# A nanobody against an archaeal WYL domain-containing protein

A glutamate on a β-strand, presenting an acidic side chain amid aromatic and aliphatic neighbours, marked the site studied here. The target was an archaeal WYL domain-containing protein, possibly a single domain of it, and the binder was a 126-residue nanobody. All structures and outcomes below were computed rather than measured, and real binding may differ.

Target sequence: MVSLTKAEKDKLKEILTKSKDKEAKEIIKKIDNEKKLKYAYYKKDIKAFLRQAFKEKKKVKIRYYSLSSDEIKWRTVSIYQLGSDFIIAYCHLRNEERTFVTDRISQAAILDESYKIPNG

Starting nanobody: QVQLVESGGGLVQAGGSLRLSCAVSGRTFRTYAYGWFRQAPGKEREFVAGIGGFTGRTYVADSAKGRFTISRDNAKNSVYLQMDSLKPEDTALYYCAAARYWNSDTLRDPSSYDYWGQGTQVTVSS

Co-folded model of the target and the binder:
Amino acid sequence: MVSLTKAEKDKLKEILTKSKDKEAKEIIKKIDNEKKLKYAYYKKDIKAFLRQAFKEKKKVKIRYYSLSSDEIKWRTVSIYQLGSDFIIAYCHLRNEERTFVTDRISQAAILDESYKIPNG
Amino acid sequence: QVQLVESGGGLVQAGGSLRLSCAVSGRTFRTYAYGWFRQAPGKEREFVAGIGGFTGRTYVADSAKGRFTISRDNAKNSVYLQMDSLKPEDTALYYCAAARYWNSDTLRDPSSYDYWGQGTQVTVSS
Repeated sequence: MVSLTKAEKDKLKEILTKSKDKEAKEIIKKIDNEKKLKYAYYKKDIKAFLRQAFKEKKKVKIRYYSLSSDEIKWRTVSIYQLGSDFIIAYCHLRNEERTFVTDRISQAAILDESYKIPNG
Repeated sequence: QVQLVESGGGLVQAGGSLRLSCAVSGRTFRTYAYGWFRQAPGKEREFVAGIGGFTGRTYVADSAKGRFTISRDNAKNSVYLQMDSLKPEDTALYYCAAARYWNSDTLRDPSSYDYWGQGTQVTVSS
């Protein structure tokens, strides 16, 4: 998942406006209507977003380093429980419940999509 | 910080059943994943069954599928292994273990577990 800056969006629209492709106008519309996510980058802010998302039962997009696979990927998660240095969440990328170590989250954004906590 | 105490082992005839119990100390019982492992003489410790996380999803080794069932009782802070249709090759020292951090892959890996019980012996006679 890629988030574009204002400058990048402006440049893309400039390029698309000059295109004769029928789809160019529709793509410009999508850029103009793109939902703007607020991202947290610092550890304190990331923790605050996780607490807020859990309180509001909103899904969170996290950029997570997985030690076991040695990969960094974006994941959409539904938080089931907050810990002091981890969360327990359903990972929509892998369709499984697991822990995420908070120190390995480098970015987070709260999504509008709601979830329900299952009975445990 | 977390202590695990196994019980319920013993001698049983082939085809019989045993229920192992693992009493878990501490308030964080529901946040940990738990696994049962076994070790026969001269063999490496192997995964038997695991139960994890908030939802309590279970995982069972192929050698135990259909015969063993892992469960937990959140009110008693206990984890159980129901062993049915026991075979002589199930003879081993059975360990309960707990992991703070886990996923479906690491749940099967003994090196991923932070706390271990002392084990309970299961002996299946023919």

Numbering ran sequentially along each chain, without an antibody scheme. In the starting model, the glutamate, target E97, formed hydrogen bonds with binder F54 and T55 in CDR2, both of which lay against target Y80. In CDR3, binder W102 paired backbone to backbone with target T99, while binder T31 in CDR1 rested on target I88. Each mutant was made from, and compared with, the best design so far, called the template.

## The CDR2 loop

The G53N mutant ranked far worse than the template. Binder G53 had only grazed target E97, and with asparagine there the complex could not be modelled reliably. So slight a contact did not explain the result, although the new side chain may have fitted the loop poorly.

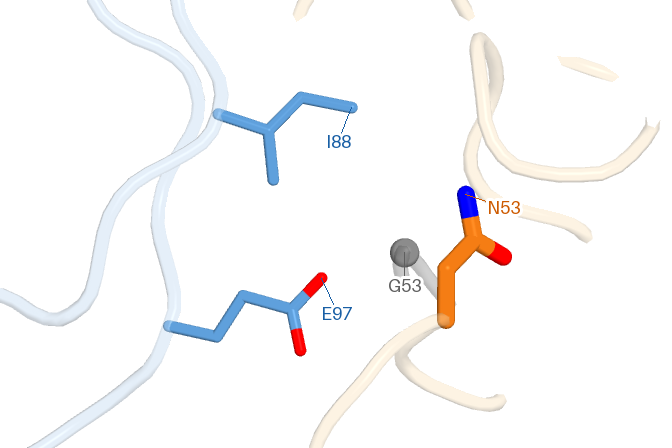
G53N near target I88 and E97, with the old residue in gray, the new side chain in orange and target residues in blue. Here and below, any dashes link polar atoms that lie close in one sampled model; the text counts only contacts that most of the models share.

Combining G53N with F54N also gave a mutant that scored far below the template. The ring of binder F54 had lain against target Y80 and I117, whereas the double mutant had no dependable placement. Because G53N alone had behaved similarly, the effect of F54N could not be separated.

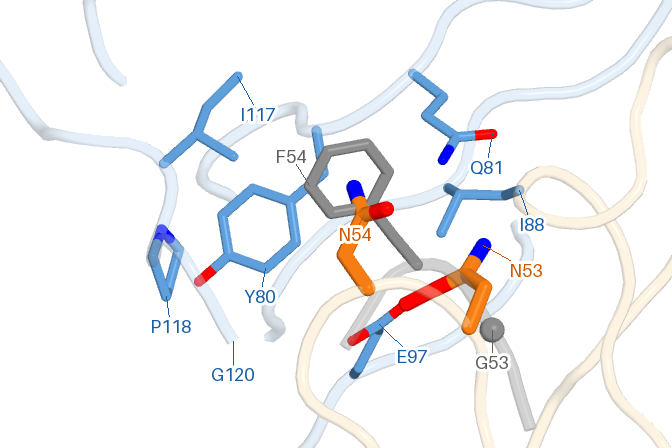
G53N and F54N, with target residues including Y80, I88, E97 and I117.

G52P outperformed the template in silico and was carried forward. Glycine had brushed target E97, and proline made no consistent contact. However, binder F54 gained packing against target I88 and E97, and binder W102 also reached target I88. Proline may therefore have acted indirectly, shaping the loop so that the aromatic side chains sat better.

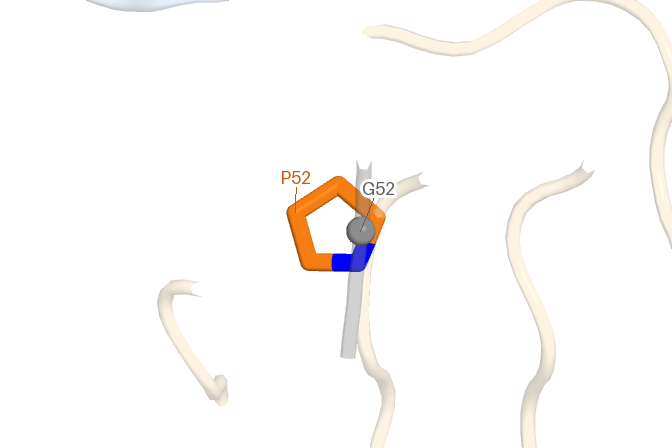
G52P, with no target residue near enough to be drawn.

## CDR1, CDR3 and the hydrophobic surface

The pair T31H and Y101H was expected to reduce affinity greatly. Binder T31 had rested on target F86 and I88, while histidine lay against target Q81 instead. At binder position 101, histidine still touched target F86 but lost the tyrosine's hydrogen bond to target D85 and its packing with target V101. Binder F54 lost contacts too, and new hydrogen bonds elsewhere apparently did not offset the poorer hydrophobic fit.

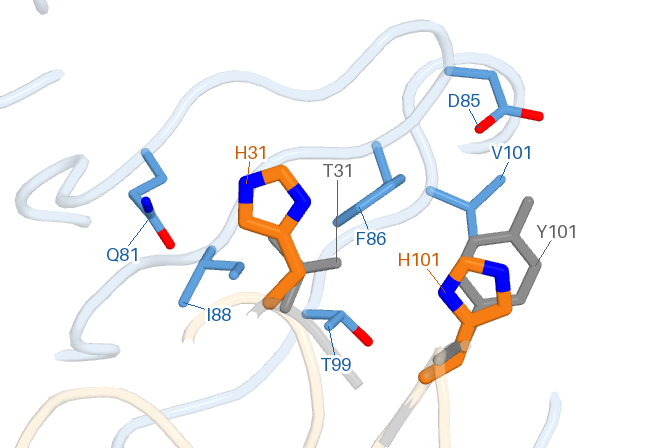
T31H and Y101H, with target Q81, D85, F86, I88, T99 and V101.

Y101D ranked worse than the template. Aspartate formed a hydrogen bond with target T99 and a salt bridge with target R104, but gave up the tyrosine's contacts with target D85, F86 and V101. A ring tipped with a hydroxyl probably suited this partly nonpolar, partly acidic patch better than a short carboxylate.

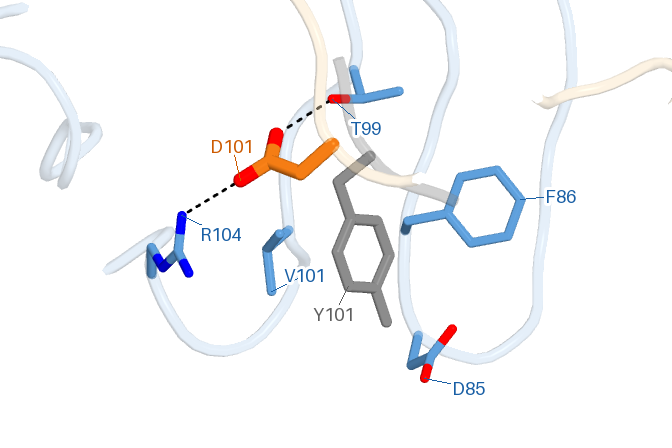
Y101D, with target D85, F86, T99, V101 and R104.

With F54N alone, the nanobody was expected to be a much weaker binder. In the template, the phenylalanine contacted target Y80, Q81, I88, E97 and I117, and without it no convincing complex emerged. A small polar amide presumably could not cover the surface that the ring had buried.

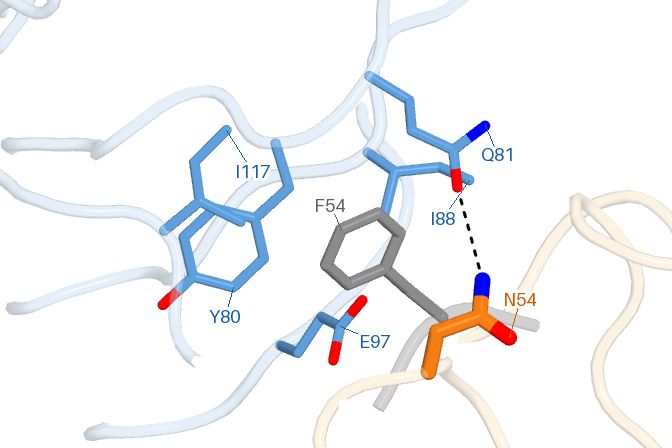
F54N, with target Y80, Q81, I88, E97 and I117.

The mutant carrying R100I and N103D underperformed by a wide margin in silico. Binder R100 had scarcely reached target T99, and binder N103 had lain along target R98; the mutant's position on the target was uncertain. Together the mutations made CDR3 more negative near target E96 and E97, which may have been unfavourable, but neither was tested alone.

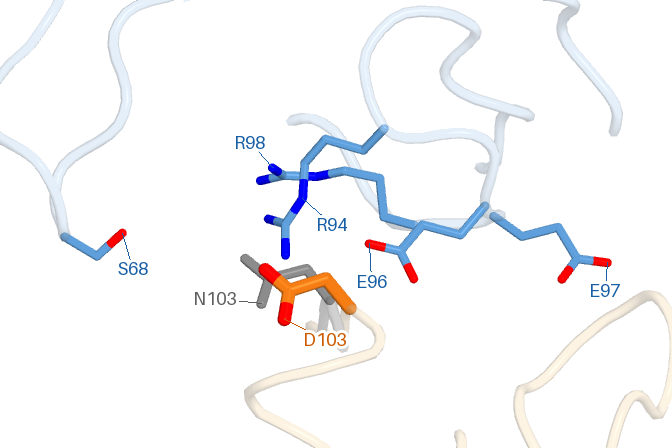
N103D, with target S68, R94, E96, E97 and R98.

## Around target E97

T55H scored far below the template. Binder T55 had packed against target Y80 and hydrogen-bonded to target E97 through both backbone and side chain. With histidine, the nanobody could not be placed with confidence, suggesting that a bulkier ring was a poor substitute for the compact hydroxyl-bearing residue.

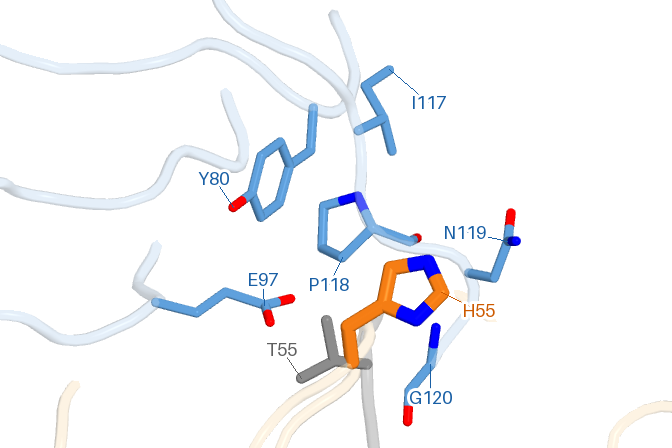
T55H, with target Y80, E97 and I117 to G120.

P52T was expected to enhance affinity, and this mutant became the template. Where proline had made no lasting contact, threonine both touched target E97 and hydrogen-bonded to it. Binder R57 also gained a hydrogen bond to the backbone of target N95. The likely benefit was a small donor placed beside the glutamate.

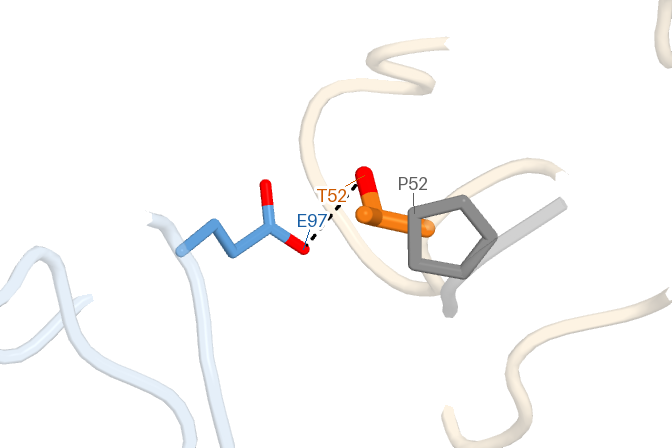
P52T beside target E97.

Together, F54T and W102F ranked far worse. Threonine at binder position 54 kept its contact with target Y80 and hydrogen-bonded to target Q81 and E97, but no longer reached target I88 or I117. Phenylalanine at binder position 102 preserved the backbone pairing with target T99 but, lacking the indole NH, lost the hydrogen bond to the backbone of target E97. Either loss could have contributed.

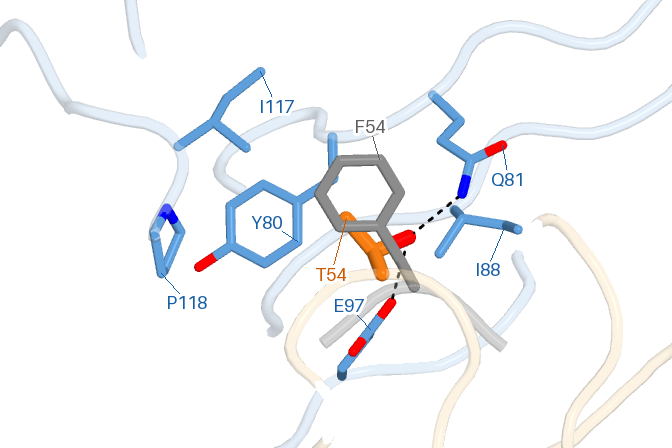
F54T, with target Y80, Q81, I88, E97, I117 and P118.

A mutant with T52E and S104H was expected to be a far weaker binder. Binder T52 and S104 had hydrogen-bonded to target E97 and E96, respectively, and their replacement left no trustworthy model of the complex. Repulsion between the new glutamate and target E97 was a plausible cause, as was crowding by histidine.

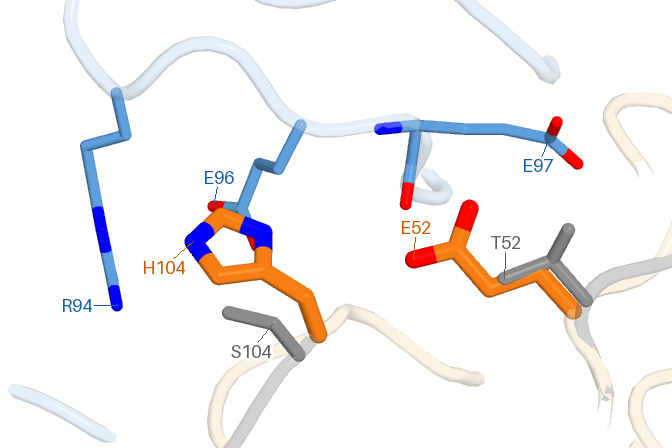
T52E and S104H laid onto the template's pose, with target R94, E96 and E97.

## CDR2 and its surroundings

G56R underperformed the template in silico. Glycine had lain at the limit of contact with target E97, whereas arginine extended to hydrogen-bond with the backbone of target G120. Meanwhile, binder T55 lost its packing against target E97, so the long side chain may have gained a peripheral contact by disturbing a central one.

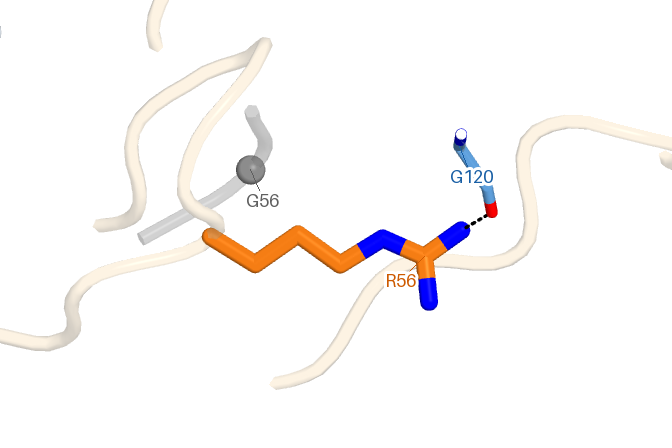
G56R beside target G120.

T31F with F54M scored far below the template. Binder position 31 broadened its contacts from target F86 to include Q81 and I88. Methionine at binder position 54 retained packing with target Y80 and the backbone hydrogen bond to target E97, but lost target Q81, I88 and I117. The hydrogen bond from binder T52 to target E97 also disappeared. A ring in CDR1 seemingly could not stand in for the one removed from CDR2.

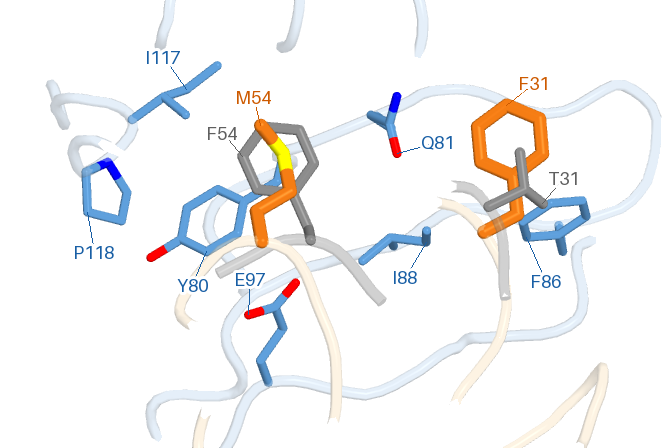
T31F and F54M, with target residues including Y80, Q81, F86, I88 and I117.

G53P with R57Q ranked better, and both mutations entered the template. Proline packed against target E97, replacing the glycine's backbone hydrogen bond. Glutamine kept the arginine's hydrogen bond to the backbone of target N95 and also bonded to that of target E97. A stiffer loop, a better-placed polar group or both may have been responsible, since neither mutation was isolated.

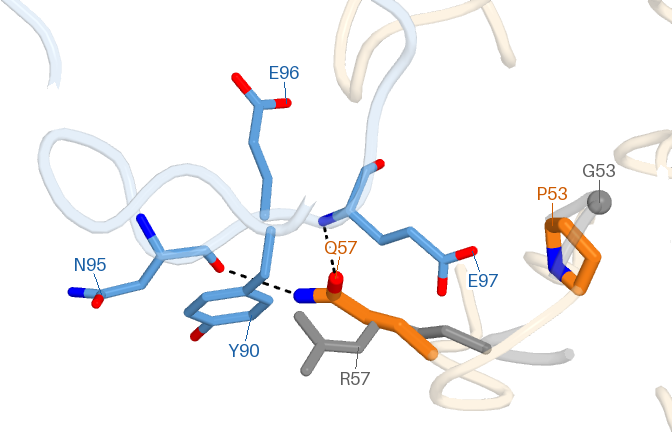
G53P and R57Q, with target Y90, N95, E96 and E97.

## Across the binding loops

Introduced into this template, Y101D was expected to reduce affinity. Aspartate again hydrogen-bonded to target T99, at the cost of the tyrosine's hydrogen bond to target D85 and its packing against target F86. The same outcome in two backgrounds supported a preference for tyrosine over aspartate here.

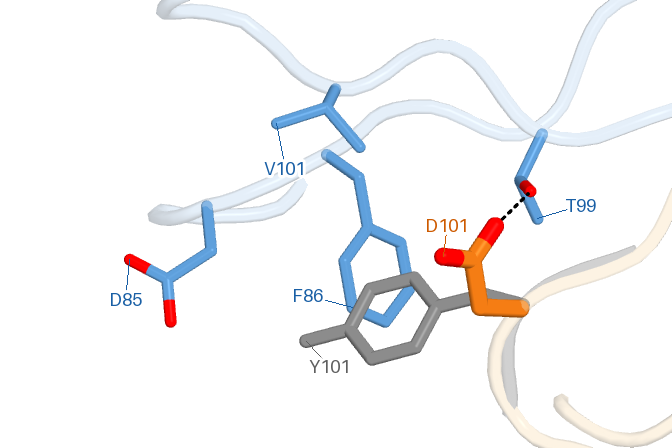
Y101D, with target D85, F86, T99 and V101.

The T52H and P53F mutant ranked far worse. Binder T52 and P53 had both sat against target E97, the threonine also supplying a hydrogen bond, and no reliable binding mode was found after the change. There was probably too little room for the added rings.

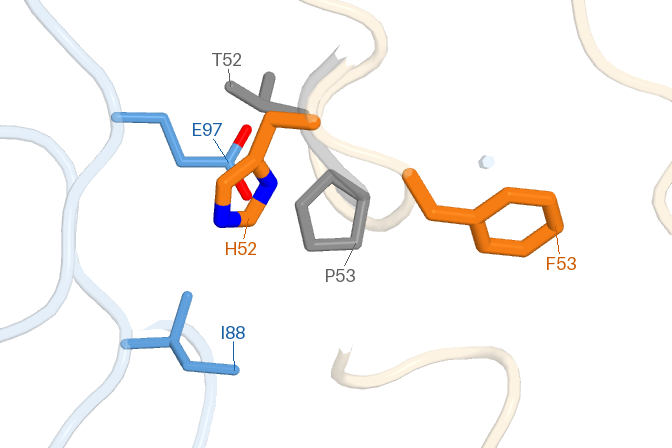
T52H and P53F laid onto the template's pose, with target I88 and E97.

G56A scored about level with the template and was not retained. Alanine, like glycine, made only glancing contact with target E97. The position thus appeared to tolerate a methyl group without profiting from it.

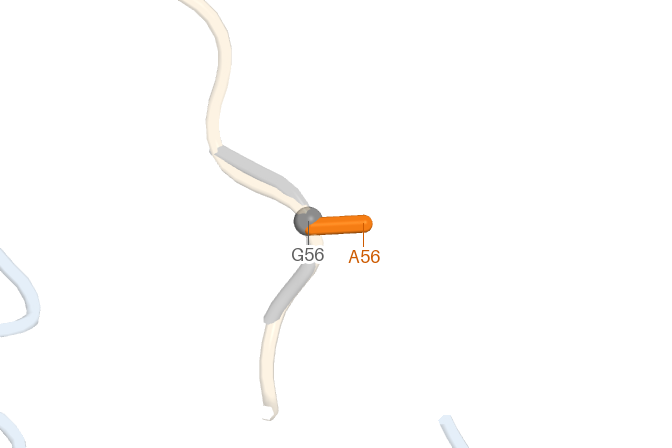
G56A, with no target residue close enough to be shown.

A33G underperformed the template heavily in silico. Neither residue at this CDR1 position touched the target consistently, yet binder Y101 lost its hydrogen bond to target D85, and binder W102 lost its packing with target I88 and its bond to the backbone of target E97. New contacts, including one between binder D105 and target S68, did not compensate. The alanine methyl may have supported CDR3 from within the nanobody.

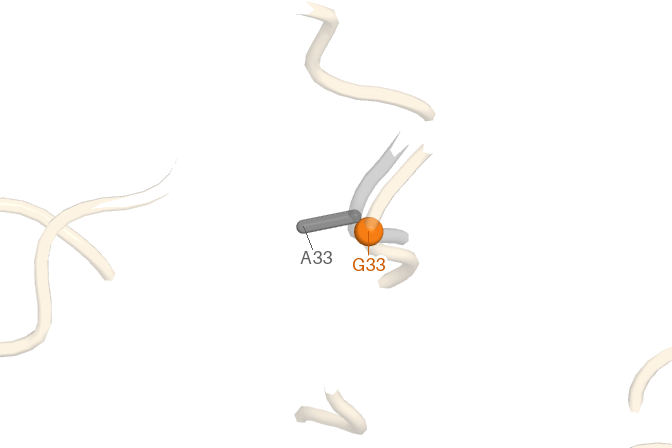
A33G, with no target residue within drawing range.

## The interface as a whole

The best design carried G52T (reached by way of proline), G53P and R57Q, all in CDR2. It ranked far better than the starting nanobody, and its interface was predicted with confidence.

Final nanobody: QVQLVESGGGLVQAGGSLRLSCAVSGRTFRTYAYGWFRQAPGKEREFVAGITPFTGQTYVADSAKGRFTISRDNAKNSVYLQMDSLKPEDTALYYCAAARYWNSDTLRDPSSYDYWGQGTQVTVSS

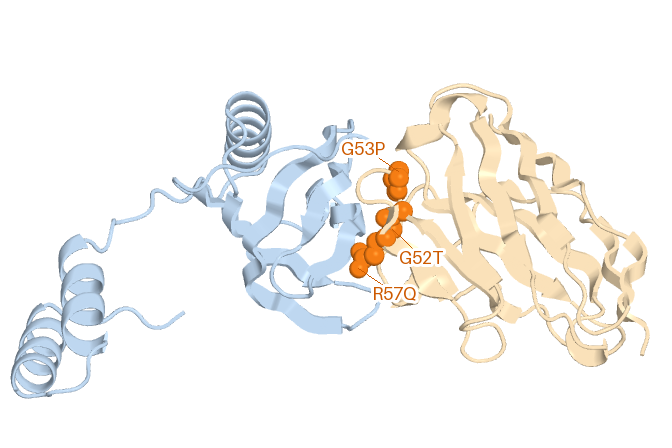
The final complex, with the target in pale blue, the binder in pale orange and side chains that differ from the start as orange spheres.

The predictions favoured a binder that enclosed target E97 with compact residues: hydrogen-bonding threonines at binder positions 52 and 55, and proline at 53 together with glutamine at 57. They also favoured phenylalanine at binder position 54, over target Y80, I88 and I117, and tyrosine at binder position 101, against target D85 and F86. Binder W102, N103 and S104 followed the target strand from E96 to T99, although their individual contributions were not isolated. Alanine was preferred to glycine at binder position 33, and either served at 56.

The changes to avoid, on these predictions, were bulky or acidic side chains beside target E97, asparagine at binder position 53, and small polar replacements for binder F54 or Y101. New polar contacts did not rescue any mutant that gave up the packing of those rings.